Shaping a minibinder for a bacterial nucleoid-associated protein

A methionine on one of the target's helices sits at the heart of this site, with a tryptophan, a methionine, a phenylalanine and an alanine from the binder gathered around it. The target is the bacterial nucleoid-associated protein A3E81_06930, and the binder is an 86-residue miniprotein.

Target sequence: MFGDKFNLGNLGNIASLMKNAGKIQEMMKDAQEKLAKVEVMGSAGADAVQIKMNAQGYALSVNIDDAILKEDKIILQDLIAAAINDAAQKIEKEKESMMGGASGMLGGMLGEDNK

Starting binder: SESEESEKEMIRILLNVFKEFREVFKEIGSEEAEKKLEEIKKMIDKLEEALENGTDLSNVIWEAMFMIADLLVKLMKLYKEKKKDQ

Structure prediction before any mutation:
Amino acid sequence: MFGDKFNLGNLGNIASLMKNAGKIQEMMKDAQEKLAKVEVMGSAGADAVQIKMNAQGYALSVNIDDAILKEDKIILQDLIAAAINDAAQKIEKEKESMMGGASGMLGGMLGEDNK
Amino acid sequence: SESEESEKEMIRILLNVFKEFREVFKEIGSEEAEKKLEEIKKMIDKLEEALENGTDLSNVIWEAMFMIADLLVKLMKLYKEKKKDQ
Repeated sequence: MFGDKFNLGNLGNIASLMKNAGKIQEMMKDAQEKLAKVEVMGSAGADAVQIKMNAQGYALSVNIDDAILKEDKIILQDLIAAAINDAAQKIEKEKESMMGGASGMLGGMLGEDNK
Repeated sequence: SESEESEKEMIRILLNVFKEFREVFKEIGSEEAEKKLEEIKKMIDKLEEALENGTDLSNVIWEAMFMIADLLVKLMKLYKEKKKDQ
């Protein structure tokens, strides 16, 4: 047994996960593909800065209104951060909506060996 | 809320899982295992911080689940290599 070979007493969770490693790989690959299809638009300054992001955290595009380029550099920097934060909140909401399937399956695998 | 409490329970479960990974990868001690050990320690910190602050719960859970998939592949590979040496 893997745990016996490494002399570690608290490996019950890892043993359960290793037993289901193929299912976990497939589940997470599917989740990654689905999350990559989720796109949100983060916005700040009445749409002066708009940043499109996917749920995996990649930025897909940035749009900056020409008018904001005339402002102080610090104002632009603040709007960029705010737009990223707005996108991050929208992504978190989408991830919450999608999490139930994956987390439920994982939790079931861990509970199975504790019966 | 129910959602927040359910997420915190999952994070506690994940925290236990990552502590097990920490012990396993620490025991292996190879250069490859040491790189993963650093990632595991950072994930434990993120999970603990999420429990304390109640923020980023969904993001931390997703990140942890993706890392579990990666760690399982690495562990299976290291186990096969050790079995060959015996």

That methionine is target M28. The binder meets the surrounding, largely nonpolar surface with its first and third helices. All structures and binding outcomes here are predicted by computer, and none is measured. Each candidate is made from the best design so far, called the reference, and compared with it. Changes always refer to binder residues.

What follows from V24Y/M65K, when V24 in the first helix rests against target F2, L11 and I14, and M65 in the third lies among target M28, A102, S103 and L106? The predicted effect is strongly negative, and no reliable bound arrangement emerges. Lysine may bury a charge in greasy surroundings, and tyrosine may crowd the valine's space, but their effects cannot be separated.

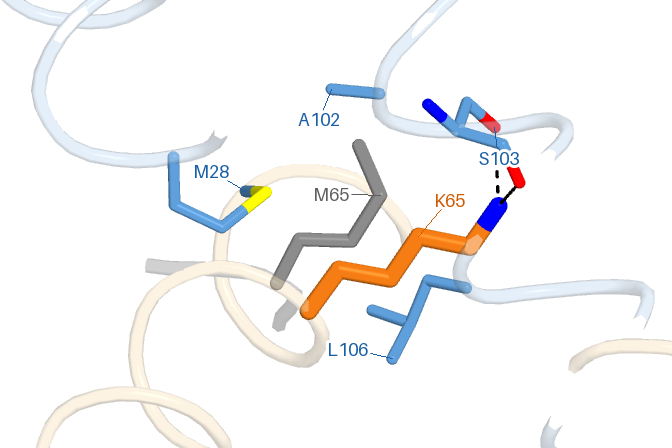
M65K is shown with the old side chain in gray, the new one in orange, and target M28, A102, S103 and L106 in blue. These views use one predicted model apiece and draw its polar contacts as dashes; a bond that most other predictions lack is treated as absent in the text.

Binder N16, in the first helix, only grazes target N13, so what does N16S do? It is predicted to be tolerated, and the reference stays. Serine hydrogen-bonds to N13, while contacts with target E96 and A31 drop away. An exposed hydrogen bond probably earns little because water offers a similar partner.

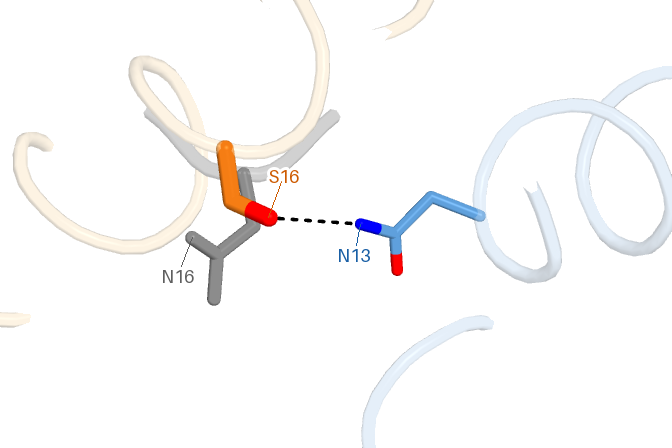
N16S is shown beside target N13.

How does N16K/V17I fare, changing that same asparagine along with a valine that touches target N13 and L110? The pair is predicted to be damaging. Lysine still only brushes N13, and isoleucine adds target L17, but the third helix loses some contact with target K95 and E96. Either the extra bulk or the new charge could be responsible.

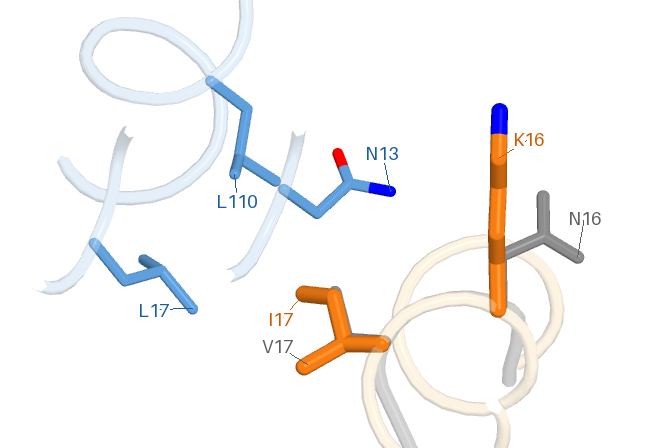
V17I and N16K appear with target N13, L17 and L110.

What happens with M10F, where the first-helix methionine leans on target S103? The predicted effect is positive, and this candidate becomes the reference. Phenylalanine touches the same serine, so the contacts do not explain the gain. A rigid ring may fill the space better than a flexible chain.

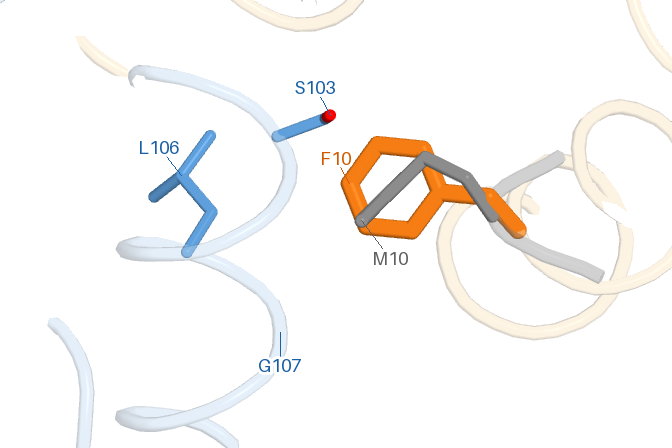
M10F is shown with target S103, L106 and G107.

In the third helix, W62 touches target M28, A31, L35, M98 and M99 and hydrogen-bonds to the backbone of K95, while Y79 touches target F2. What comes of W62F/Y79L? It is predicted to be severely damaging. L79 still reaches F2, but F62 keeps only L35 and M99. Phenylalanine lacks both the breadth and the ring NH of tryptophan, a plausible cause that this pair alone cannot establish.

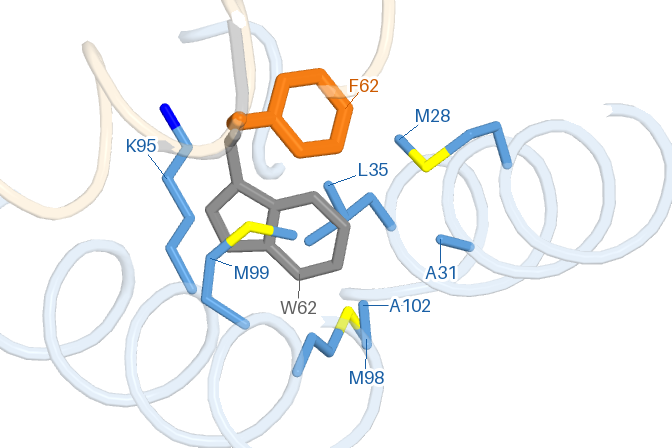
W62F is shown among target M28, A31, L35, K95, M98, M99 and A102.

And Y79L alone, replacing just the tyrosine next to target F2? The predicted effect is neutral, and the reference is unchanged. Leucine contacts target F2 and F6, suggesting that a nonpolar side chain suffices here. This points to W62F as the main source of the previous loss.

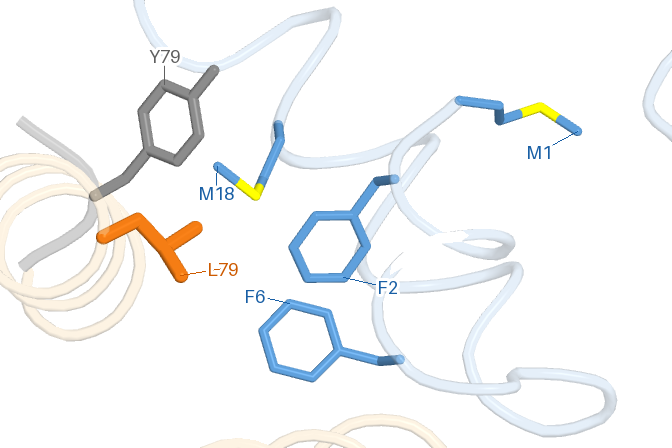
Y79L appears with target M1, F2, F6 and M18.

What does L72W do to a third-helix position nestled against target L17, M18 and I24? The predicted effect is sharply negative, and the binder can no longer be placed with confidence. Tryptophan is hydrophobic too, but is probably too large for this space.

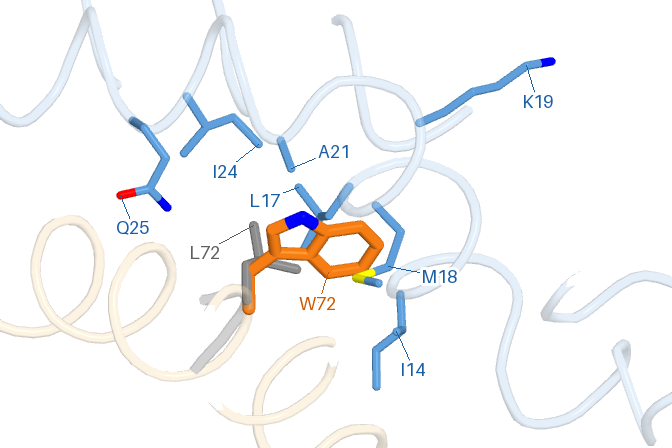
L72W is laid onto the reference's pose, with target I14, L17, M18, K19, A21, I24 and Q25.

Binder F66 lies across target M28, Q32 and L35 from the third helix, so how does F66S compare? It is predicted to be highly damaging. Serine hydrogen-bonds to Q32 but gives up the ring's packing, and binder W62 loses both M28 and its bond to target K95. The ring seems to cover nonpolar surface and brace the tryptophan.

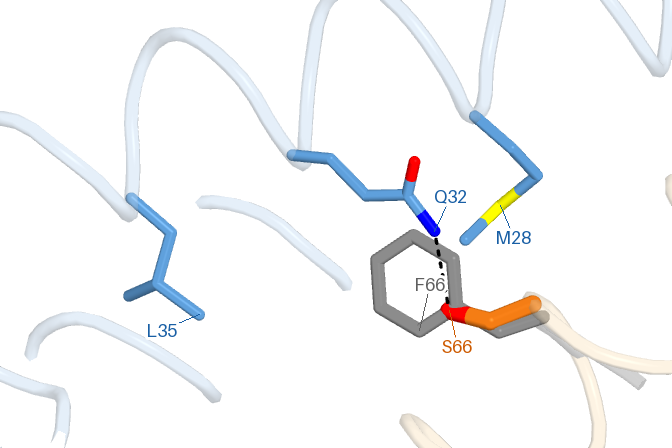
F66S is shown with target M28, Q32 and L35.

In the first helix, E20 touches target L11, N13 and I14, hydrogen-bonding to the N13 side chain and the backbones of N13 and I14. What is the result of E20Y? A large negative effect is predicted, with no dependable model of the complex. Glutamate likely caps exposed backbone NH groups at the start of a target helix, a job poorly suited to tyrosine.

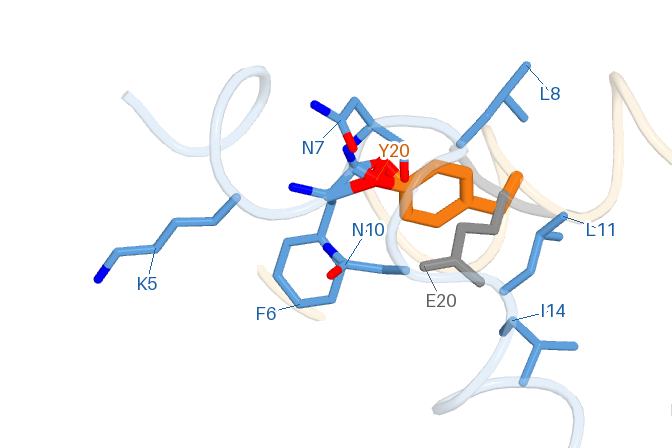
E20Y appears with target K5, F6, N7, L8, N10, L11 and I14.

What about F10E/S58H, given that F10 touches target S103 and S58, early in the third helix, skims target E96 and M99? This candidate is predicted to be very damaging. E10 contacts target A102, S103 and L106, H58 contacts target E92, E96 and M99, and each hydrogen-bonds to the target backbone. However, binder I13 loses target L110 and binder M65 loses S103. Burying polar groups may cost more than the new contacts repay, though neither change is tested alone.

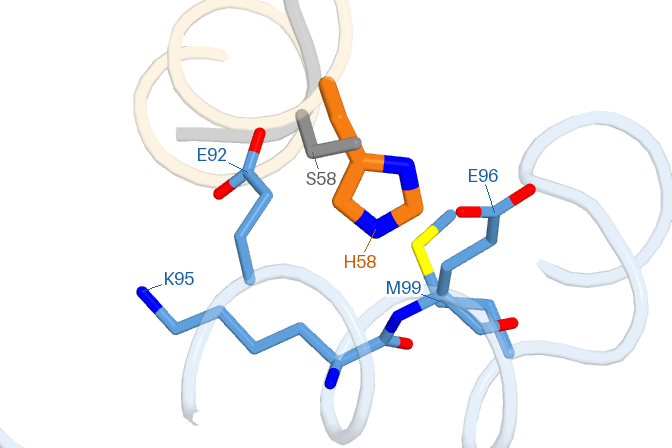
S58H is shown with target E92, K95, E96 and M99.

How does S58A/N59T perform, altering that lightly engaged serine and the asparagine that hydrogen-bonds to target K95? It is predicted to be advantageous, and both changes enter the reference. A58 settles against target K95 and E96, T59 hydrogen-bonds to target E92 and K95, and the binder backbone at L57 and A58 also bonds to E92. Together the changes may let this target glutamate cap the binder's third helix.

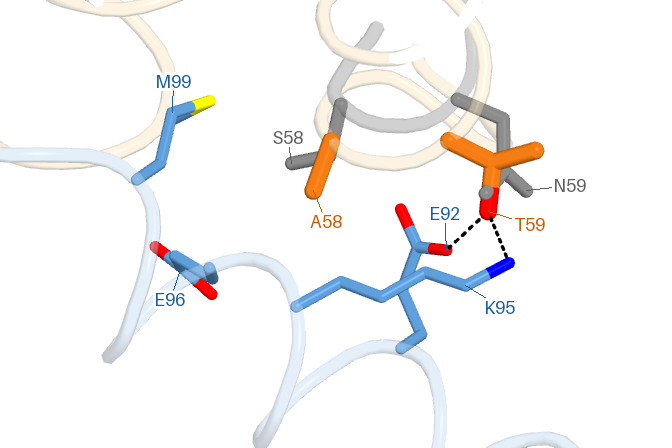
S58A and N59T appear with target E92, K95, E96 and M99.

With binder V24 now touching target L11 and I14, what does V24L bring? The change is predicted to be tolerated, and it is not carried forward. Leucine keeps those neighbors and reaches target F2 and F6. Extra contact so near the target's possibly mobile end may be worth little.

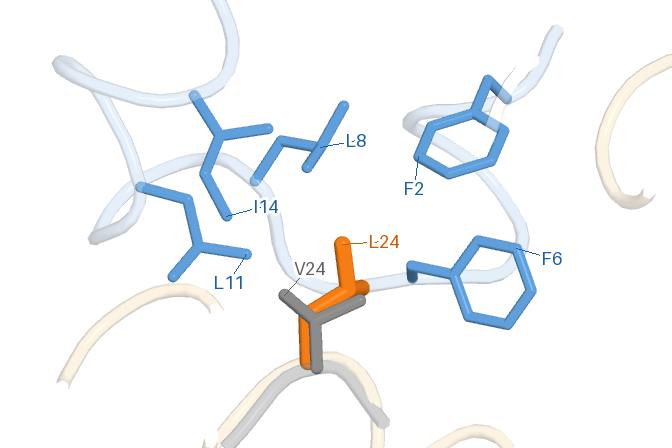
V24L is shown with target F2, F6, L8, L11 and I14.

What follows from V17P/Y79L, where V17 touches target N13 and L110, and Y79 now touches target M1, F2 and F6? The predicted effect is positive, making this the new reference. P17 keeps the valine's partners, and L79 retains only F2. Since Y79L was neutral on an earlier reference, proline is the likelier contributor, although the contacts do not show why. Proline usually disturbs a helix, but a small bend might suit this surface.

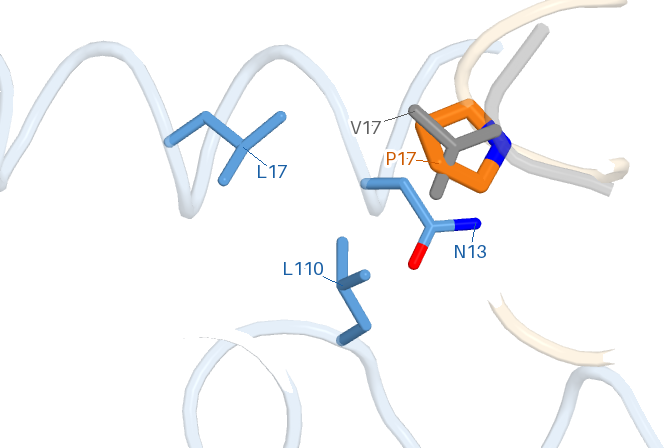
V17P is shown with target N13, L17 and L110.

Binder T59 hydrogen-bonds to target E92 and K95, and M65 touches target M28, A102, S103 and L106. How does T59N/M65L turn out? It is predicted to be damaging. N59 holds only K95, the binder's backbone bonds to E92 vanish, and L65 keeps just M28 and L106. The lost helix cap and leucine's shorter reach could both contribute.

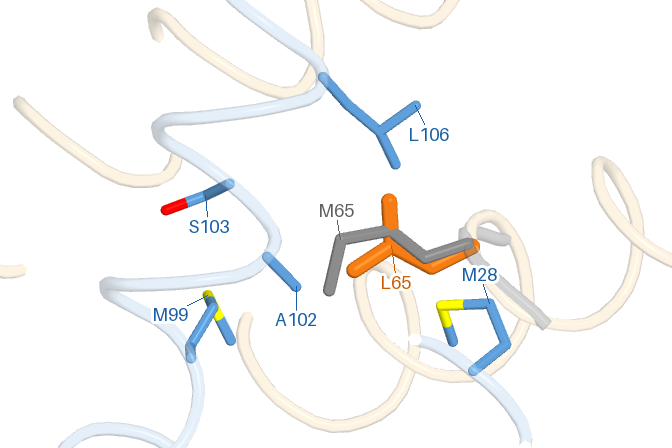
M65L appears with target M28, M99, A102, S103 and L106.

What does L14V do, when this first-helix leucine makes only glancing contact with target L110? The predicted effect is strongly negative, leaving no trustworthy bound pose. Direct contacts do not account for this. Leucine may support the binder's own core, and the shorter, beta-branched valine is also less comfortable in a helix.

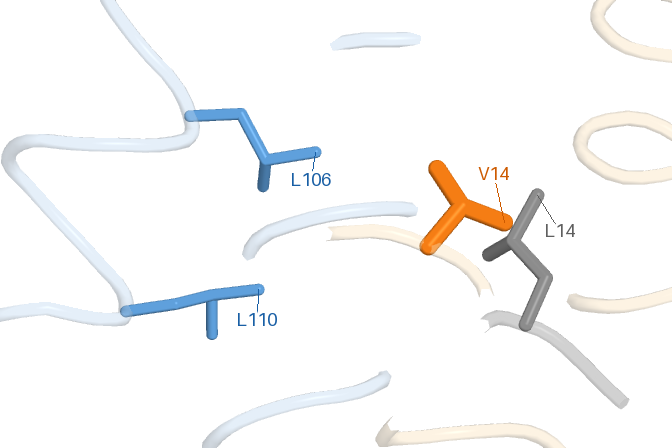
L14V is shown with target L106 and L110.

How does L72M/V73H fare, with L72 set against target L17, M18, A21 and I24, and its neighbor V73 just brushing target Q25? The pair is predicted to be severely damaging. The binder shifts, M72 touches target M18, A21 and G22 while leaving L17 and I24, and H73 finds no consistent partner. Either change might unseat the helix.

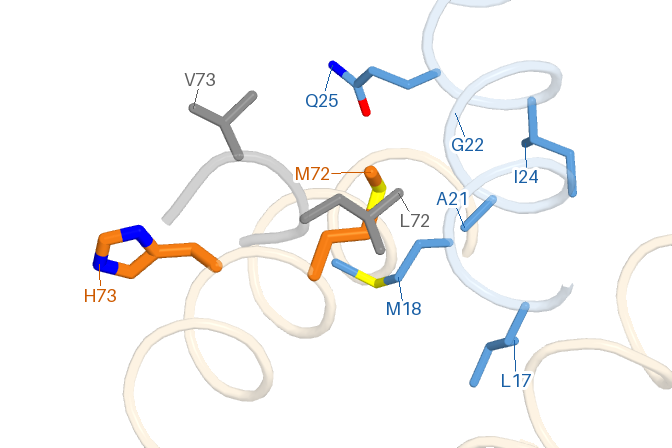
L72M and V73H appear with target L17, M18, A21, G22, I24 and Q25.

The best design overall carries M10F/V17P/S58A/N59T/Y79L. It is predicted to be far better than the starting binder, and its interface is modelled with confidence.

Final binder: SESEESEKEFIRILLNPFKEFREVFKEIGSEEAEKKLEEIKKMIDKLEEALENGTDLATVIWEAMFMIADLLVKLMKLLKEKKKDQ

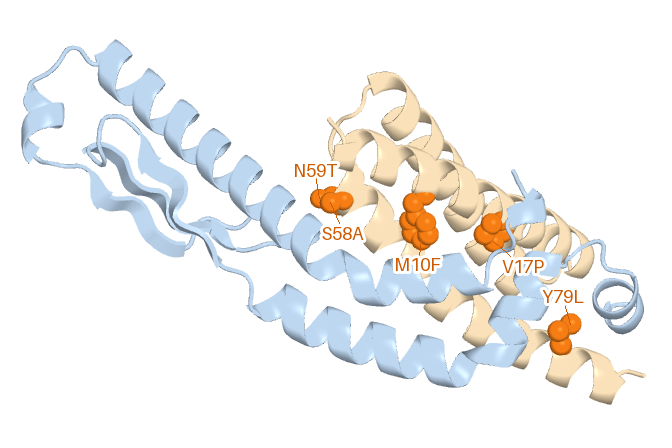
The final complex is shown with the target in pale blue, the binder in pale orange, and side chains that differ from the start as orange spheres.

The predictions favor a binder whose third helix presents a closely fitted nonpolar face: tryptophan at 62, phenylalanine at 66 and probably methionine at 65 around target M28, with leucine at 72 against target L17, M18 and I24. They also favor polar anchors at helix ends, with binder E20 on the backbone of target N13 and I14, and the binder's A58 and T59 together beside target E92 and K95. In the first helix they prefer phenylalanine at 10, leucine at 14 and, at least alongside L79, proline at 17. Binder positions 16, 24 and 79 accept modest substitutions.

The predictions argue against shrinking the aromatic residues at 62 and 66, putting a bulky ring at 20 or 72, or shortening L14. Charges at 10 and 65 also look unfavorable, though each appears only in a paired change. Added contacts alone are a poor guide to predicted binding at this site.